Student: The target is a DUF3077 domain-containing protein from Dyella, with this sequence: MSLHSRDTWIALHTQYYVDPKANHHGLMMDAHILLDSAHGMVQMLGDTISEGDMINNDRMASALHGIALLVEMGRRCVAQAELRMMLANHG

The starting minibinder is: MKSLVEAAIKSAESFAPHGLSADLPAEEAEPFLSFFLAIAEKNEDEEALAAFAPLAYFVRQSYKRENGDGDGEEDFEDVLEELAEALS

Structure prediction before any mutation:
Amino acid sequence: MSLHSRDTWIALHTQYYVDPKANHHGLMMDAHILLDSAHGMVQMLGDTISEGDMINNDRMASALHGIALLVEMGRRCVAQAELRMMLANHG
Amino acid sequence: MKSLVEAAIKSAESFAPHGLSADLPAEEAEPFLSFFLAIAEKNEDEEALAAFAPLAYFVRQSYKRENGDGDGEEDFEDVLEELAEALS
């Protein structure tokens, strides 16, 4: 029987896992990149709509769900980084 | 067209998460990739490709997990080529 490295990770959501050994700096860096990506994707989607390009409803919904996923992942990374920073400061 | 696929692969490789792992089923991700590849082609801007690097990275990881290390990477590249061809 082999153990996968993900078996020791803390599940934040059914699709997300965080390494219990990751420090708060790394988690904050991940969060920053994820939120920056979501922000850029929202801007590109808004520009596409403003330019009058056709976007069918299914494609629009998929794009919004992908953006929402990145935002949720970023938010949870921040929450975990805060928790780990508090635990490190108080022992 | 080949340059767009190469840039998208570089974008996916540029994201190196420090402690986050996620699964994004490929079937749910491909419409996102197709849409953002179309935007990137239209703008011809590497910064536009950088914006979806985490999404591309997680999709690539999903293909690697579903098919093992070797086949999953090849499957991801094939999907990018098919999506890029559909833009033509």

Tutor: All structures and binding outcomes here are computed predictions rather than measurements.

Student: What happens to binding when the binder carries L20R?

Tutor: It is predicted to deteriorate, so the starting design remains the incumbent, our best so far. L20, on the binder's strand, rests against target M73 and C77. Arginine plausibly suits that nonpolar patch poorly, being long and charged, but the variant has no reliable pose to confirm this.

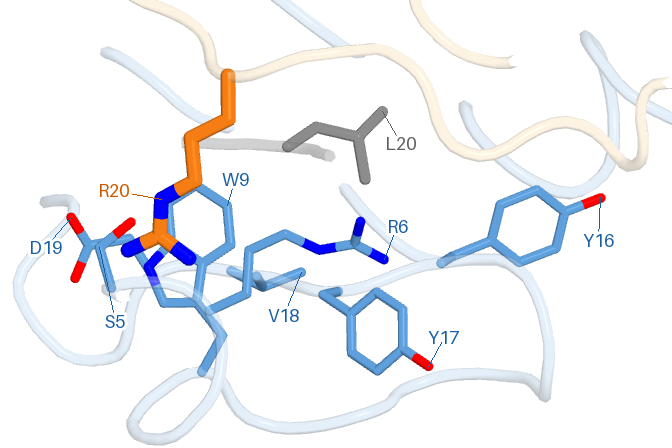
L20R laid onto the earlier pose near target W9, Y16 and Y17, with the old side chain gray, the new one orange and target residues blue. Each close-up shows one of several predicted models, with close polar atoms joined by dashes; the text follows the consensus of the predictions, so the two can differ.

Student: Would S21G, P31S and A51T together change binding?

Tutor: Yes, predicted binding is stronger, and this candidate becomes the incumbent. In helix 3, T51 keeps alanine's backbone hydrogen bond to target S37 and extends its packing from G40 to S37, M41 and M44. In helix 2, S31 hydrogen-bonds to target S62, which proline only grazed. G21 loses serine's contact with target W9 but keeps the backbone pairing with Y17. Threonine's extra bulk may help, though no mutation is isolated.

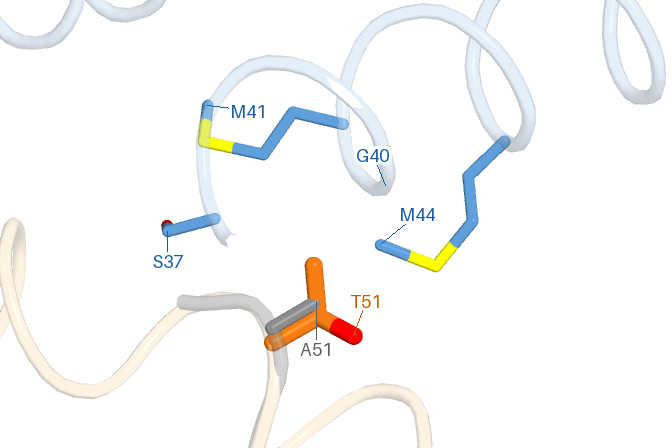
A51T with target S37, G40, M41 and M44.

Student: Is K2E with L20V worth pursuing?

Tutor: Yes, it is predicted to bind better, and both mutations carry forward. Position 2, in helix 1, makes no lasting contact either way. Where leucine touched target M73 and C77, V20 lies against D30, L34 and C77, with a backbone hydrogen bond to D30. Valine favors strands and stays nonpolar, making it the likelier contributor.

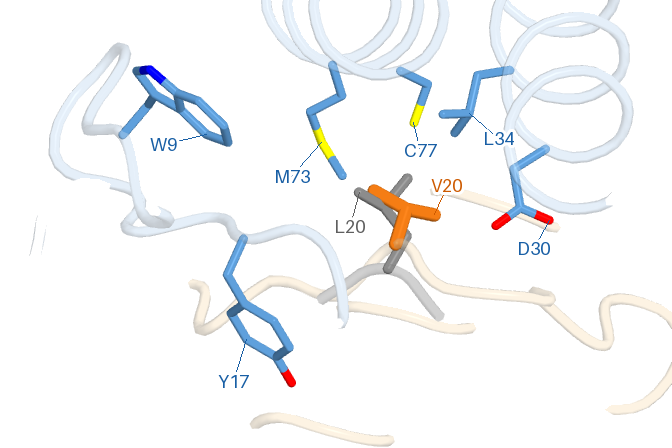
L20V with target D30, L34, M73 and C77.

Student: What happens with E28F and F32Y?

Tutor: Binding probably improves in the model, giving a new incumbent. Both sit in helix 2. F28 touches target H13, as glutamate did, but offers a ring to lie against it. Y32 keeps phenylalanine's contacts with target S62, H65 and G66 while losing L69, and binder P25 now reaches target T14. These modest shifts don't reveal which mutation matters.

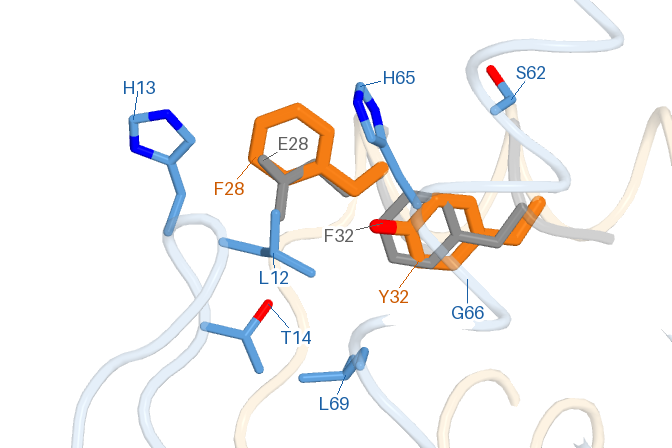
F32Y and E28F with target H13, S62, H65 and G66.

Student: Would F36W alter binding?

Tutor: Yes, predicted binding is far weaker, so it is dropped. F36, in helix 2, has no persistent target contact in this incumbent, although it touches target M41 and A63 in the starting design. The variant's placement is uncertain. Perhaps tryptophan's larger ring disturbs how the helix settles.

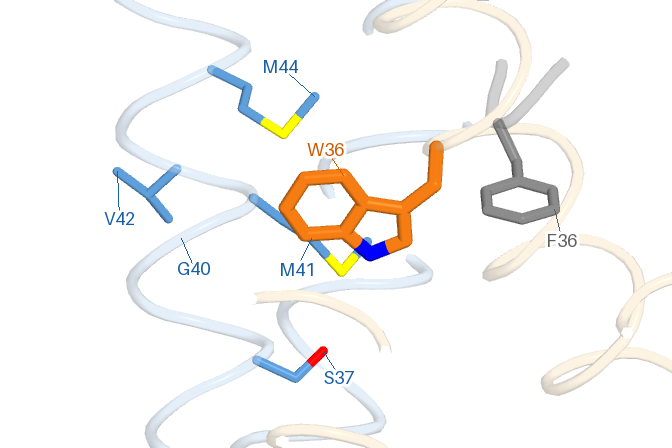
F36W laid onto the earlier pose near target G40, M41 and M44.

Student: Is the A16K, F28Q and F36W variant worth pursuing?

Tutor: No, it is predicted to bind far worse. Loop residue A16 has no regular target contact to lose, while F28Q removes the ring beside target H13. No dependable pose emerges. F36W alone already brings a large drop, so this says little about the other mutations.

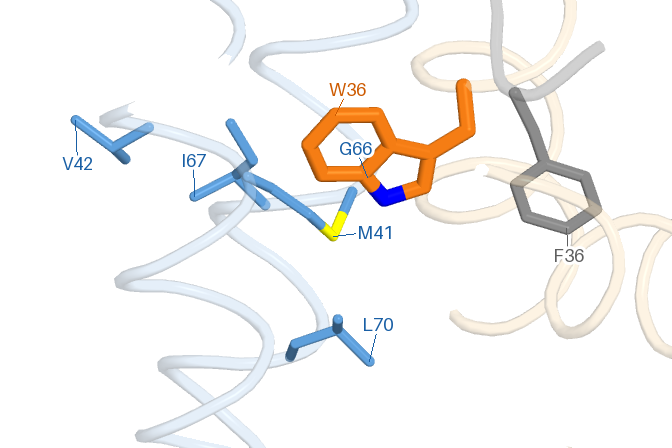
F36W laid onto the earlier pose near target M41, I67 and L70.

Student: What do F35L and F58Y do to binding?

Tutor: It is predicted to deteriorate sharply, and the incumbent stays. F35, in helix 2, nestles against target L45, R59 and A63, while F58, in helix 3, meets L70 and M73. Leucine may underfill the first site, and tyrosine may push a hydroxyl into the greasy second one. Without a trustworthy pose or separate mutations, either could be responsible.

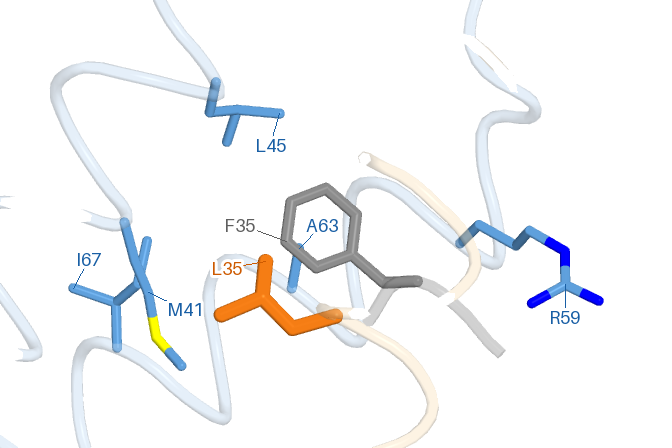
F35L with target M41, L45, R59 and A63.

Student: Would L24K with Y32F bind any differently?

Tutor: Yes, much more weakly by prediction, with no settled pose. L24, in the loop after the strand, touches target T14, and Y32 covers S62, H65 and G66. Since phenylalanine occupies position 32 comfortably in earlier designs, I suspect the new charge at 24, but that is an inference.

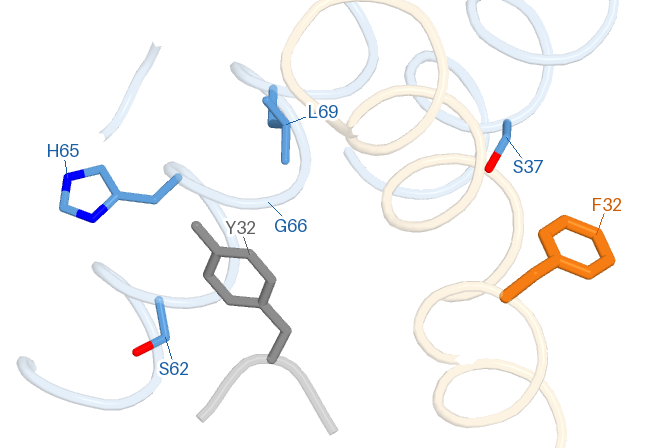
Y32F laid onto the earlier pose near target S62, H65 and G66.

Student: Are V20I, G21S and F28Q worth pursuing together?

Tutor: No, the candidate is predicted to bind worse. The incumbent's V20 touches target D30, L34, M73 and C77, and isoleucine trades L34 for W9. S21 retains the backbone pairing with target Y17. Q28 exchanges contact with target H13 for a hydrogen bond to the L12 backbone. The strand may prefer smaller side chains, though the effects cannot be separated.

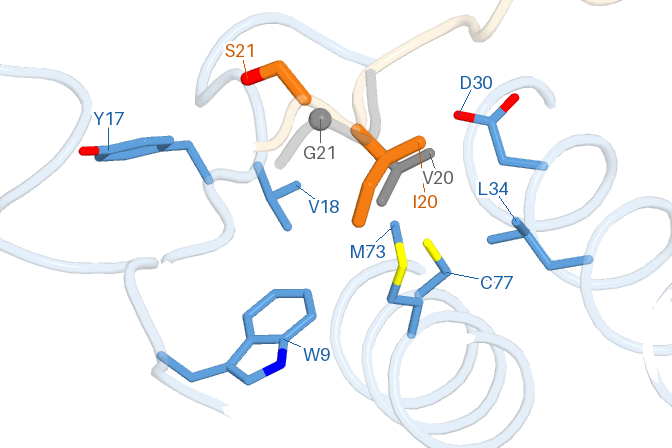
V20I and G21S with target W9, Y17, D30 and L34.

Student: What happens when the binder carries M1S?

Tutor: Predicted binding improves, and this becomes the incumbent. Neither residue at the binder's N-terminus holds a contact with the target, and binder L24 loses its contact with target T14. The contacts don't explain the gain.

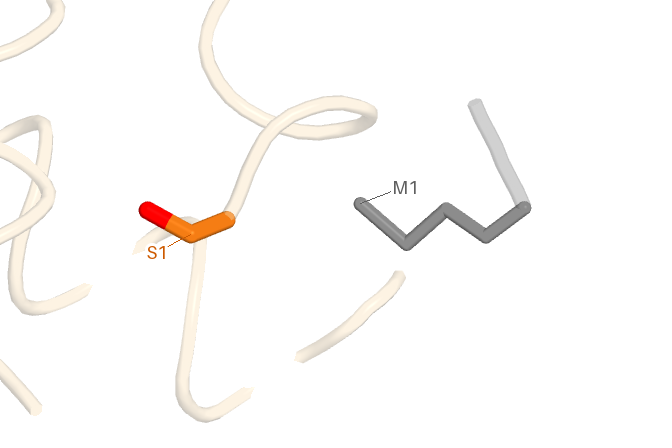
M1S, with the old binder laid onto the new pose and no target residue close enough to draw.

Student: Would F36W with F52Q change binding?

Tutor: Yes, it is expected to be weaker. In the present incumbent, F36 sits against target M41, A63 and I67, whereas W36 keeps no stable contact. In helix 3, Q52 still touches target M41 and adds M44, but puts a polar amide beside those methionines. Binder F35 also loses target T48 and I55 while gaining M41, suggesting that the nonpolar packing rearranges.

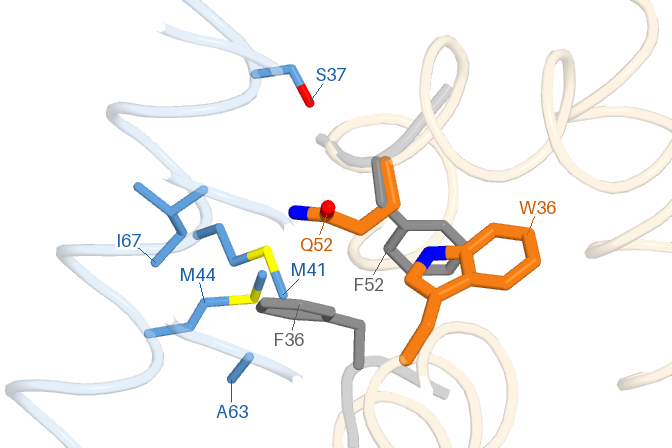
F52Q and F36W with target M41, M44, A63 and I67.

Student: Is I39L with F52Q worth pursuing?

Tutor: No, modelled binding is worse. L39, in helix 2, touches target M44 and T48 just as isoleucine does. Q52 gives up phenylalanine's contact with target M41 and merely brushes S37, and binder F36 loses target I67. Glutamine seems the likelier cause, being less suited to a nonpolar surface, although it never appears alone.

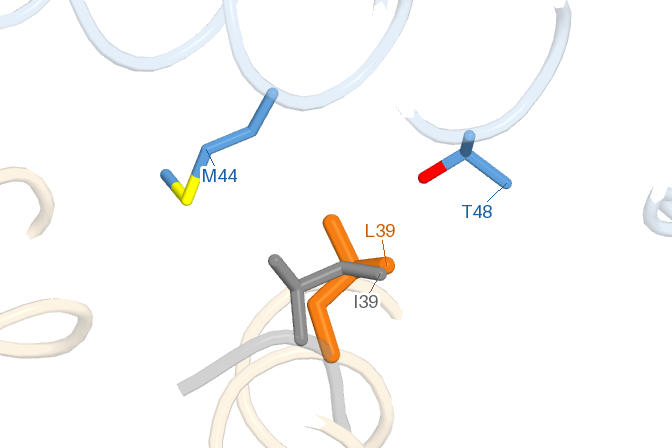
I39L with target M44 and T48.

Student: What happens with K10E, F28Q and F36W?

Tutor: Binding is predicted to deteriorate. Position 10, in helix 1, stays out of steady contact. Q28 leaves target H13 and hydrogen-bonds to T14. W36 does reach the target here, keeping M41 and I67 and swapping A63 for M44, but neighboring F35 loses target T48. Tryptophan may make its contacts at a neighbor's expense.

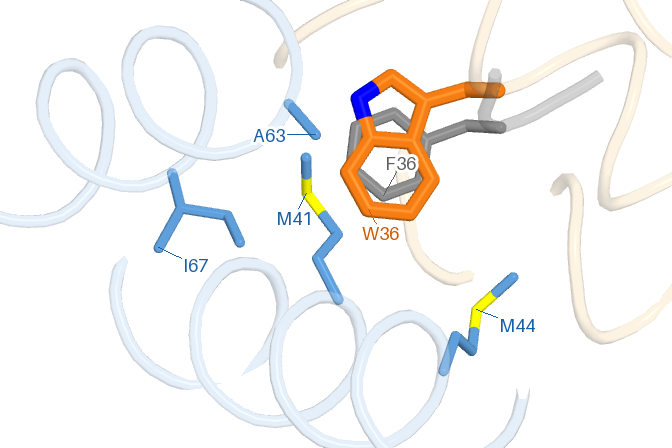
F36W with target M41, M44, A63 and I67.

Student: Would F36W alone make a difference now that the incumbent carries M1S?

Tutor: Yes, predicted binding is weaker. Phenylalanine's contacts with target M41, A63 and I67 disappear, and binder F35 again loses target T48. With nothing else mutated, the loss belongs to F36W, presumably because the larger ring fits poorly.

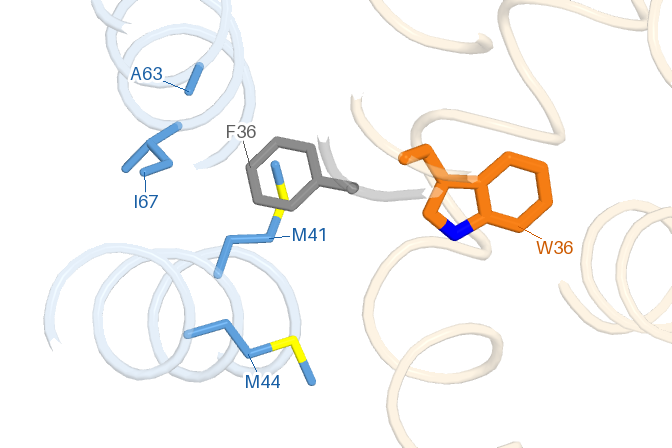
F36W alone, with target M41, M44, A63 and I67.

Student: Is S3E with F36W worth pursuing?

Tutor: No, it is predicted to bind worse. Position 3, in helix 1, has no lasting target contact as either residue, and W36 loses phenylalanine's packing. Binder K42 gains a salt bridge to target E51, and binder A48 and F52 reach target M44, but these additions apparently fail to compensate.

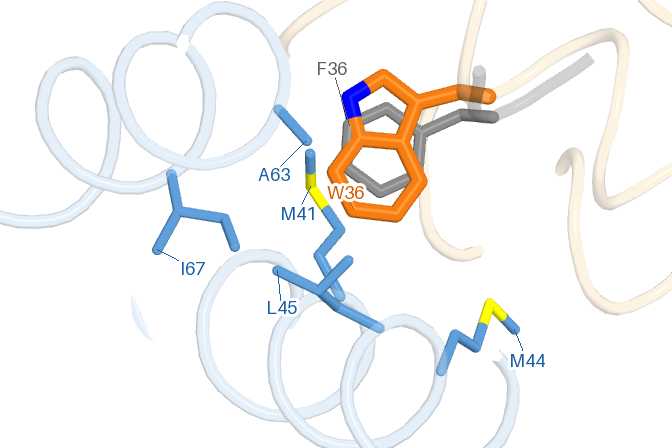
F36W with target M41, M44, L45, A63 and I67.

Student: What do F28Q and F36W do as a pair?

Tutor: Computed binding deteriorates. Q28 trades target H13 for a hydrogen bond to the L12 backbone. W36 retains phenylalanine's contacts with target M41, A63 and I67, yet binder F35 still loses target T48. So tryptophan's cost may lie in how it shifts the surrounding packing, whether or not it touches the target itself.

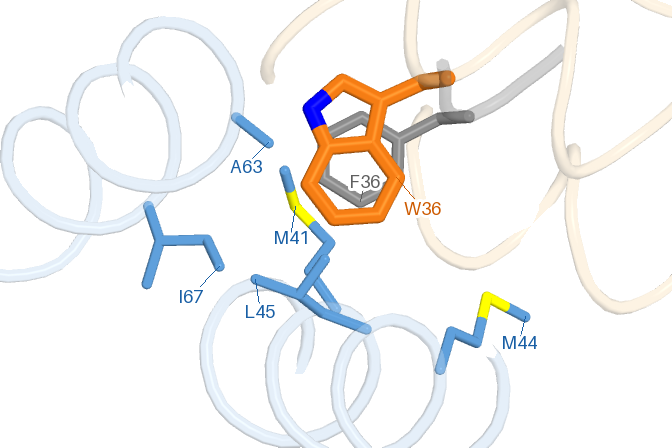
F36W beside target M41, L45, A63 and I67.

Student: Would F28Q with A56L bind any differently?

Tutor: No, the prediction is essentially unchanged, and the incumbent stays. Q28 loses the contact with target H13, and position 56, in helix 3, makes no steady contact before or after. Binder L24 and Y32 gain target L69, while other contacts slip, including binder A22 with target Y16. F28 therefore looks dispensable, unless A56L offsets its loss.

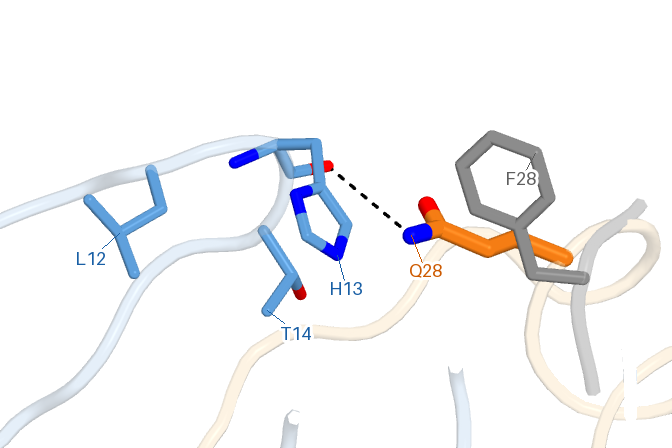
F28Q with target L12, H13 and T14.

Student: Which design comes out best overall?

Tutor: The one carrying M1S, K2E, L20V, S21G, E28F, P31S, F32Y and A51T. It has a confidently modelled interface and is predicted to bind far better than the start: SESLVEAAIKSAESFAPHGVGADLPAEFAESYLSFFLAIAEKNEDEEALATFAPLAYFVRQSYKRENGDGDGEEDFEDVLEELAEALS

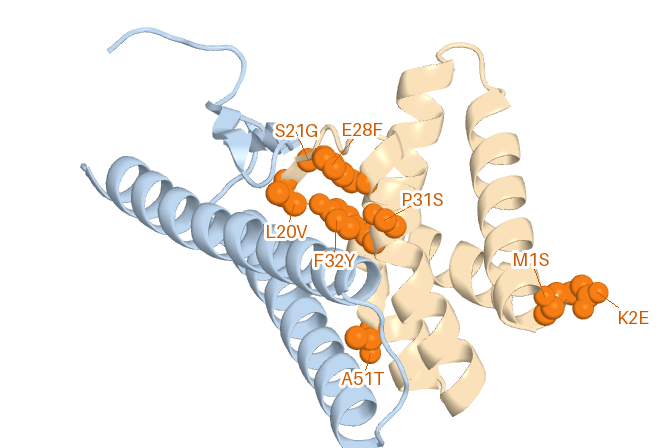
The final complex, with the target pale blue, the binder pale orange and side chains that differ from the start as orange spheres.

Student: What does this target want from a binder?

Tutor: The predictions favor backbone pairing beside a broad nonpolar surface. Binder G19, G21 and D23 pair with target D19, Y17 and Q15. Target D30 takes hydrogen bonds from binder H18, G19 and V20, and binder F15 covers target I33 and L34. Position 20 does best with a compact hydrophobic residue, valine, facing target L34, M73 and C77.

In helix 2, the favored design sets an aromatic ring at 32 over target S62, H65 and G66. Phenylalanines at 35 and 36 cover target M41, L45, A63 and I67 between them, I39 meets target M44 and T48, and K42 forms a salt bridge with target D53. Helix 3 supplies a small threonine at 51 against target G40, M41 and M44, a proline at 54 against L34 and S37, and phenylalanines at 52 and 58 against M41 and M73, respectively.

The predictions argue most directly against arginine at 20 and tryptophan at 36. Lysine at 24, leucine at 35, glutamine at 52 and tyrosine at 58 are also suspect, though each appears only alongside other mutations. On this target, the predictions favor nonpolar side chains that fit their space without displacing their neighbors.